# Fitting a minibinder to an archaeal PIN domain

An arginine stands beside a patch of small alanines on one helix of our target, a PIN domain-containing protein from Archaea. It offers a binder both a positive charge and a long, partly nonpolar stem.

Target sequence: MVYADTDLFLALLKPSDWLKENSRKIYERYRGQITTSEATLMELLILSKKFSLDPVRIMAAVMAMTNIEDEAYLRAAYYMKEHGLNPFDALHAAKCGGTIISSDKAFDKLGIKRIKLEKPEED

Starting minibinder, 65 residues: SALMKILEYYLEAFLNGEDDLADKIEKQIVAMPKEIIDNGPKDPEKIQEKYKKNVEALVEEHKKQ

All structures here are computed, and every effect on binding comes from a calculation rather than a measurement.

The binder's first helix lies across target A60, A61 and A64, while its second runs from that arginine, R57, toward target Y78. Each mutant is made from, and compared with, the best design so far, called the incumbent. Mutations are always in the binder.

## 1. Position 36

Problem: What does I to R at position 36, in the second helix, do?

Solution: Predicted binding is stronger, and this mutant becomes the incumbent. Isoleucine only grazes target E71, whereas arginine forms a salt bridge with it. In this setting, the attraction seems to outweigh the like charge of nearby target R75. Binder L3 and V30 also gain contacts with target E69 and Y78, respectively.

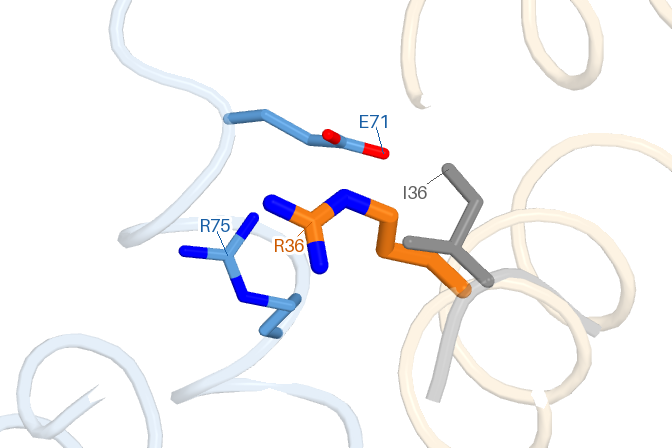
I to R at position 36 near target E71 and R75, with the old side chain gray, the new one orange and target residues blue. Only one of the repeated predictions is pictured each time, with dashes for its possible hydrogen bonds; the discussion ignores those that don't recur across predictions.

## 2. Position 37

Problem: How does I to L at position 37, next along the helix, fare?

Solution: The predicted effect is negative, so isoleucine stays. It rests against target R75, Y78 and Y79, while leucine reaches only Y78. The two side chains are equal in size, which suggests that the place where they branch matters here.

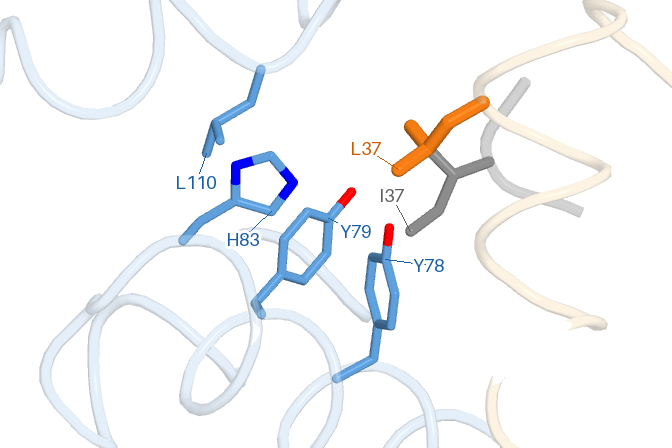
I to L at position 37 near target Y78 and Y79, with the old binder overlaid on the new pose.

## 3. Position 7

Problem: What follows from L to W at position 7, in the first helix?

Solution: The modelled interaction gets far weaker, and the mutation is dropped. Leucine nestles among target A60, M63 and A64. The mutant cannot be placed reliably, so its contacts are unknown, but tryptophan is probably too bulky for this space.

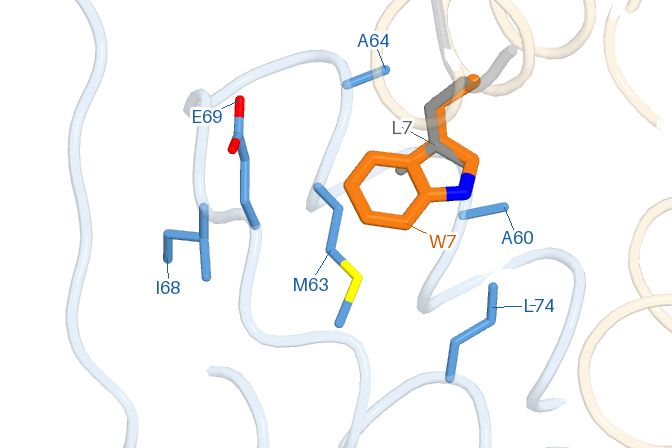
L to W at position 7, with target A60, M63, A64 and L74.

## 4. Position 8

Problem: Does E to D at position 8, in the first helix, alter the prediction?

Solution: Predicted binding is about the same, and the incumbent stands. Glutamate merely brushes target A64 and N67, and aspartate brushes A64, so shortening the acid seems to cost little. Binder I37 also loses contact with target R75.

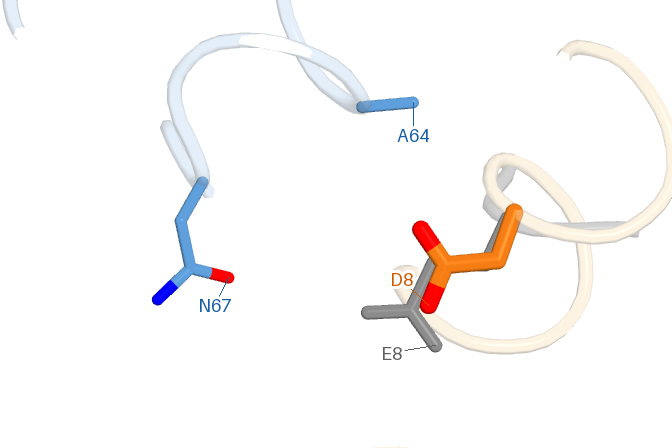
E to D at position 8, beside target A64 and N67.

## 5. Position 4

Problem: What happens with M to R at position 4, early in the first helix?

Solution: Predicted binding is weaker, so methionine remains. It lies against target N67 and E69. Arginine instead forms a salt bridge with E69 and hydrogen bonds to the target backbone at M63, A64, T66 and I68, while binder L11 loses contact with target A61. The new bonds may not repay the cost of stripping water from a charged group and disturbing nearby packing.

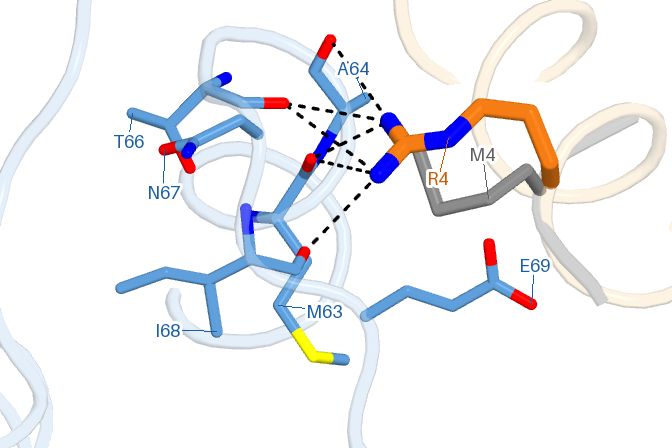
M to R at position 4, with target M63, A64 and T66 through E69.

## 6. Positions 15 and 36

Problem: How does L to V at position 15, in the first helix, combine with R to Q at position 36?

Solution: Their predicted effect is negative, and neither is kept. Leucine leans on target Y27, but the shorter valine finds no steady partner. Glutamine replaces the salt bridge to target E71 with a hydrogen bond. Binder L11 and V30 also lose contacts with target A61 and Y78, respectively. Either mutation, or both, could be responsible.

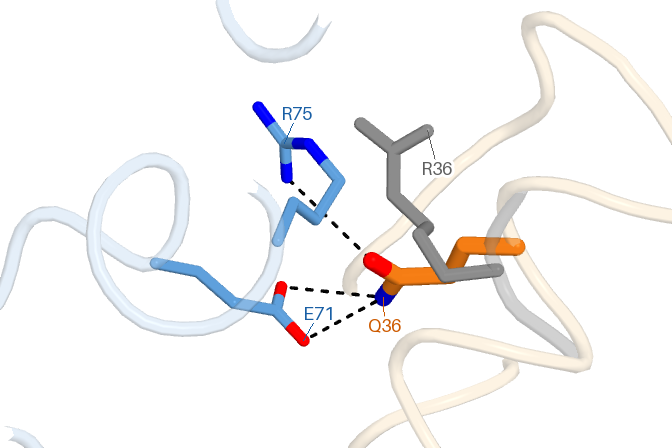
R to Q at position 36, near target E71 and R75.

## 7. Position 33

Problem: What does P to V at position 33, in the second helix, do?

Solution: The modelled interaction gets far stronger, making this the incumbent. Proline touches target R75 and Y78, and valine adds target L74. Binder L7 now reaches L74 too, though a few other contacts lapse. Valine plausibly fills this nonpolar patch better, and it restores the backbone NH that proline lacks, which may help the helix settle.

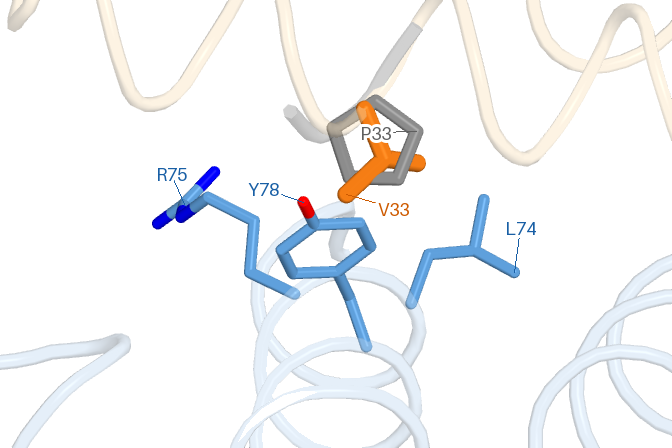
P to V at position 33, with target L74, R75 and Y78.

## 8. Position 8

Problem: What is the effect of E to Q at position 8?

Solution: The predicted effect is neutral, and glutamate stays. Where the acid skims target A64 and N67, glutamine settles against A64 and hydrogen bonds to its backbone. Binder S1 and Y10 gain contacts too, but binder L7 parts from target L74, perhaps offsetting the gains.

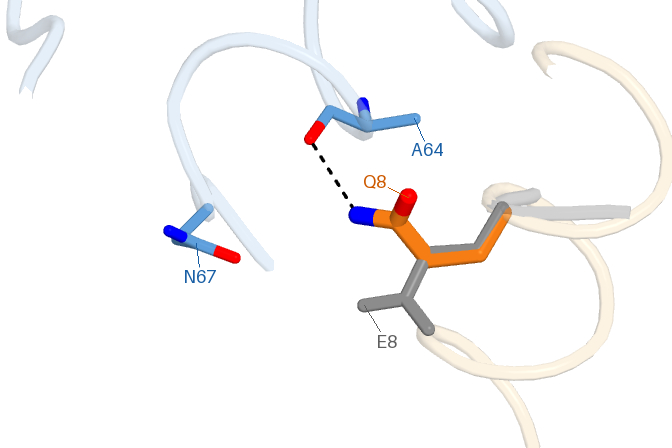
E to Q at position 8, beside target A64 and N67.

## 9. Positions 11 and 26

Problem: What comes of L to E at position 11, in the first helix, with E to A at position 26, in the second?

Solution: Predicted binding hardly changes, so the incumbent holds. Leucine contacts target A61, A64 and M65. The new glutamate gives up A61 but hydrogen bonds to target Y27 and pairs with target R31, which loses its salt bridge to binder E12. Alanine at 26 still touches target R57, shedding both the salt bridges to target R57 and K81 and the like charge near target D54. Gains and losses may cancel.

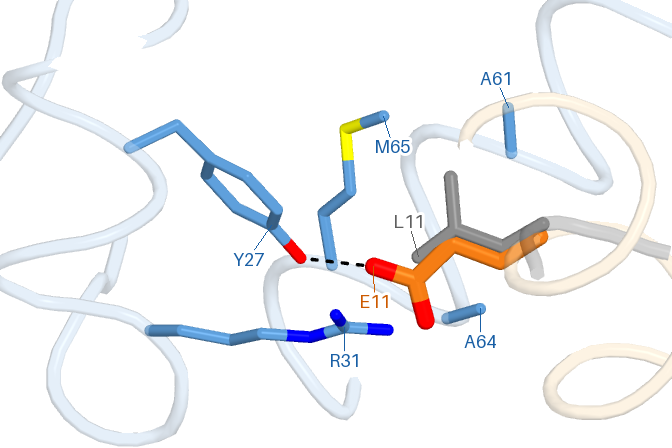
L to E at position 11, among target Y27, R31, A61, A64 and M65.

## 10. Position 36

Problem: What happens when R to I at position 36 restores the starting residue?

Solution: The modelled interaction stays about level, and arginine is retained. Isoleucine keeps contact with target E71, losing both the salt bridge and the like charge beside target R75. Arginine's earlier advantage thus seems to depend on context, perhaps mattering less once binder V33 is present.

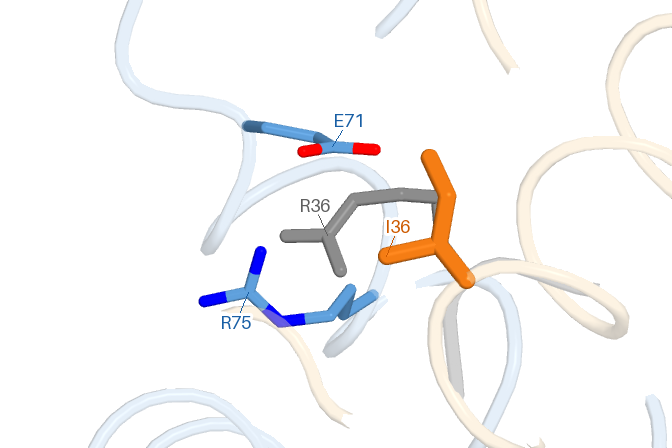
R to I at position 36, near target E71 and R75.

## 11. Positions 41 and 48

Problem: How do P to L at position 41, in a loop, and Q to H at position 48, in the third helix, fare together?

Solution: The predicted effect is positive, and both join the incumbent. Proline has no lasting target contact, whereas leucine lies against target R75, probably along its nonpolar stem. Histidine preserves glutamine's hydrogen bond to target E71. Binder M4 also gains target I68, and binder V30 gains target K81. Neither mutation is tested alone, so neither can claim the credit.

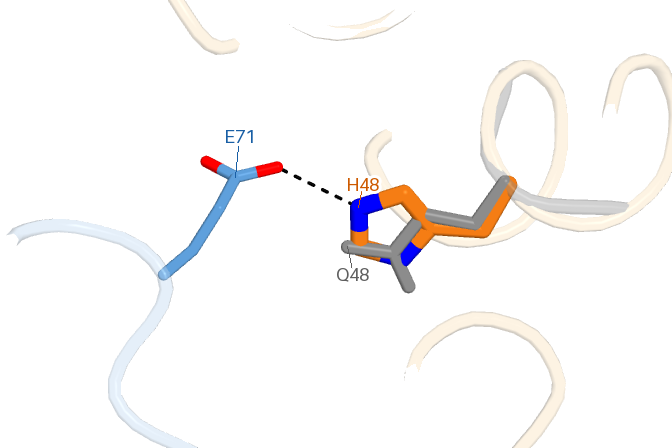
Q to H at position 48, beside target E71.

## 12. Position 4

Problem: What does M to H at position 4 do?

Solution: Predicted binding is much as before, and methionine stays. Its contacts with target N67, I68 and E69 give way to histidine's with A64 and E69, while binder S1 gains a hydrogen bond to E69. This spot apparently accepts a compact, mostly neutral ring more readily than arginine.

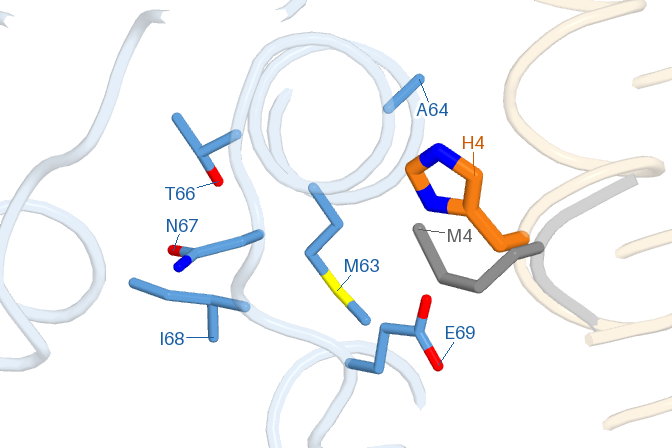
M to H at position 4, with target A64, N67, I68 and E69.

## 13. Positions 10 and 26

Problem: What results from Y to F at position 10, in the first helix, plus E to A at position 26?

Solution: The predicted effect is negligible, and neither is adopted. Both rings cover target R57, A60 and A61. Alanine scarcely reaches R57 and forfeits the salt bridges to it and target K81, a loss that removing the acid near target D54 may balance.

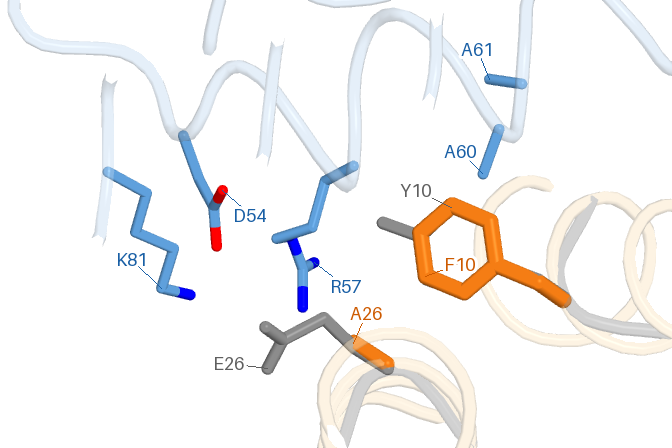
Y to F at position 10 and E to A at position 26, with target D54, R57, A60, A61 and K81.

## 14. Position 8

Problem: How does E to D at position 8 behave in the present incumbent?

Solution: Again the modelled interaction is about unchanged, so glutamate remains. Either acid makes only glancing contact with target A64, as suits a position at the rim of the interface.

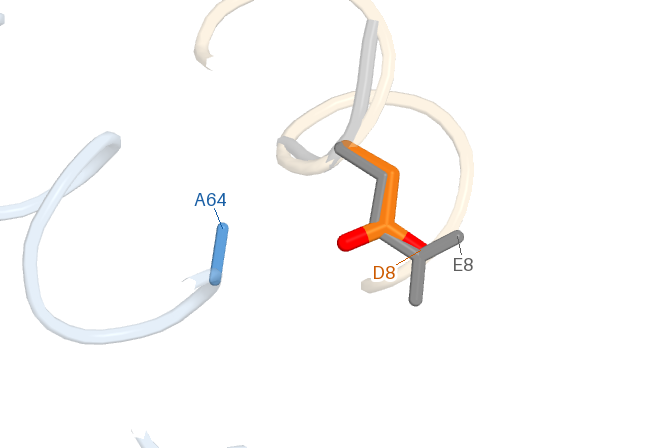
E to D at position 8, beside target A64.

## 15. Position 23

Problem: What follows from D to E at position 23, in the second helix?

Solution: Predicted binding holds steady, and aspartate is kept. It forms a salt bridge with target R57, which the longer glutamate only grazes. That bridge may be dispensable because binder E26 also pairs with R57.

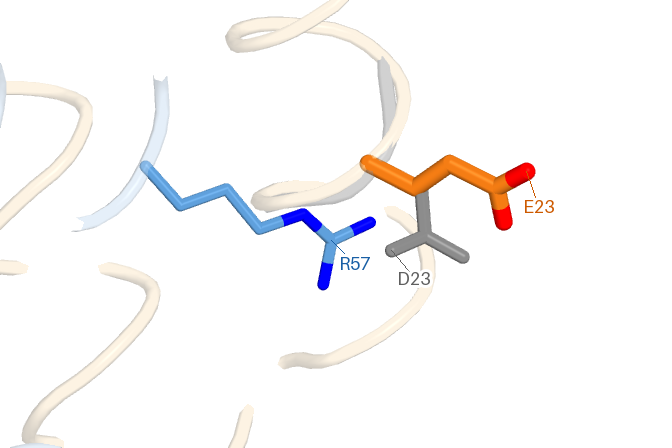
D to E at position 23, beside target R57.

## 16. Position 10

Problem: What does Y to F at position 10 do alone?

Solution: Its predicted effect is neutral, leaving tyrosine in place. Phenylalanine keeps contact with target R57 and A60, though not A61. The hydroxyl group appears to add little.

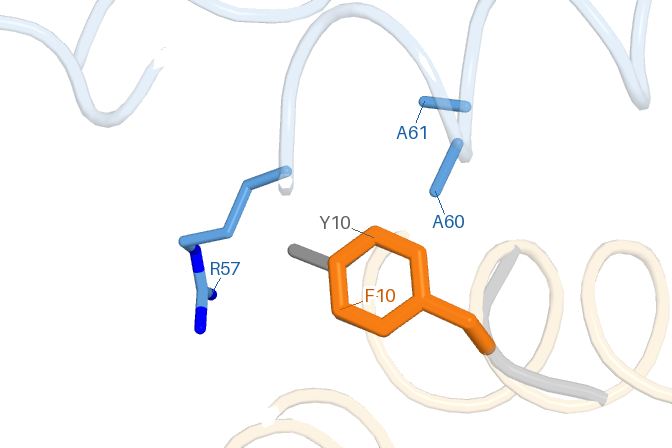
Y to F at position 10, with target R57, A60 and A61.

## 17. Positions 26 and 41

Problem: What happens when E to A at position 26 accompanies L to K at position 41?

Solution: The modelled interaction is about as strong, and the incumbent stays. Alanine touches target R57 but gives up glutamate's attractions and its repulsion. Lysine loses leucine's contact with target R75 and finds no steady substitute. That contact therefore looks nonessential here, and the source of the gain in mutant 11 remains unclear.

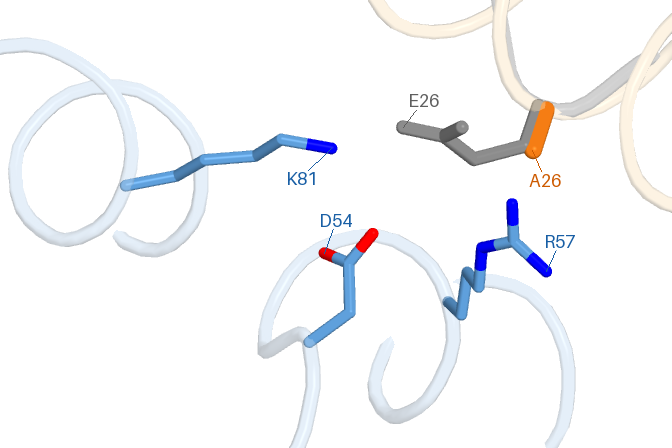
E to A at position 26, near target D54, R57 and K81.

## 18. Position 34

Problem: How does K to I at position 34, in the second helix, fare?

Solution: Predicted binding is essentially unchanged, so lysine remains. Both residues rest against target Y78, suggesting that lysine's carbon chain already supplies enough nonpolar surface. Nearby, binder I29 gains target L74, while binder V30 loses target Y78 and K81.

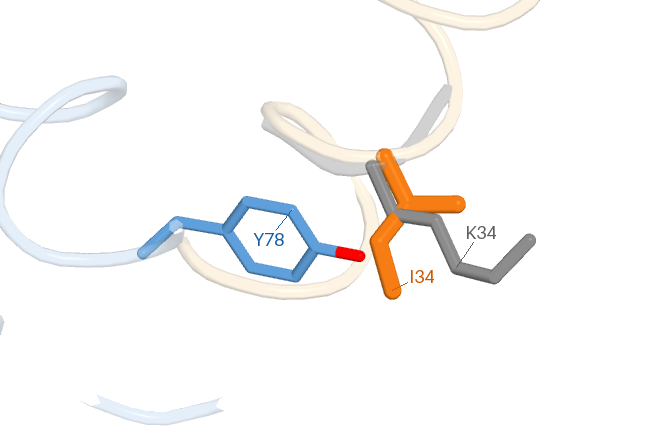
K to I at position 34, beside target Y78.

## The resulting design

Mutant 11 is the best overall, with predicted binding far stronger than that of the start and a confidently modelled interface. It carries P to V at position 33, I to R at position 36, P to L at position 41 and Q to H at position 48.

Final sequence: SALMKILEYYLEAFLNGEDDLADKIEKQIVAMVKERIDNGLKDPEKIHEKYKKNVEALVEEHKKQ

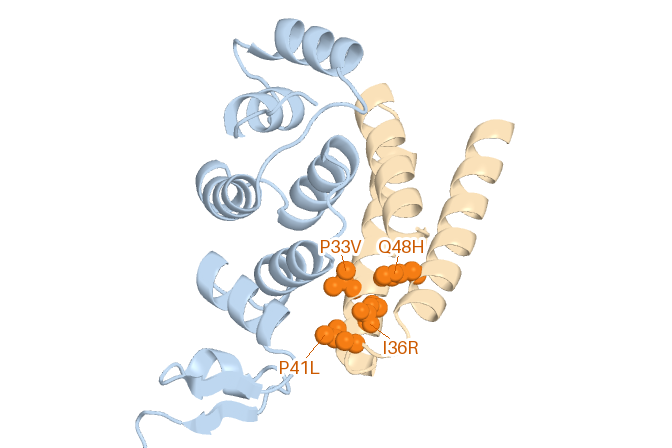
The whole final complex, with the target pale blue, the binder pale orange and side chains that differ from the start as orange spheres.

## What this target wants

The predictions favor well-fitted aliphatic side chains at the heart of the interface. Binder L7 meets target A60, M63 and L74, binder V33 meets target L74, R75 and Y78, and binder I37 meets target R75, Y78 and Y79. Methionine or histidine suits position 4, and either tyrosine or phenylalanine suits position 10. Binder L41 and H48 are favored as a pair.

Charged contacts look more negotiable. Binder R36 beside target E71 helps in the starting design but is matched by isoleucine later, and positions 8, 23 and 34 tolerate the substitutions tried. So do positions 11 and 26, though these are changed only in double mutants.

The predictions argue against tryptophan at 7, arginine at 4, proline at 33, leucine at 37, and valine at 15 combined with glutamine at 36. On this surface, they reward a close nonpolar fit more consistently than an extra hydrogen bond or salt bridge.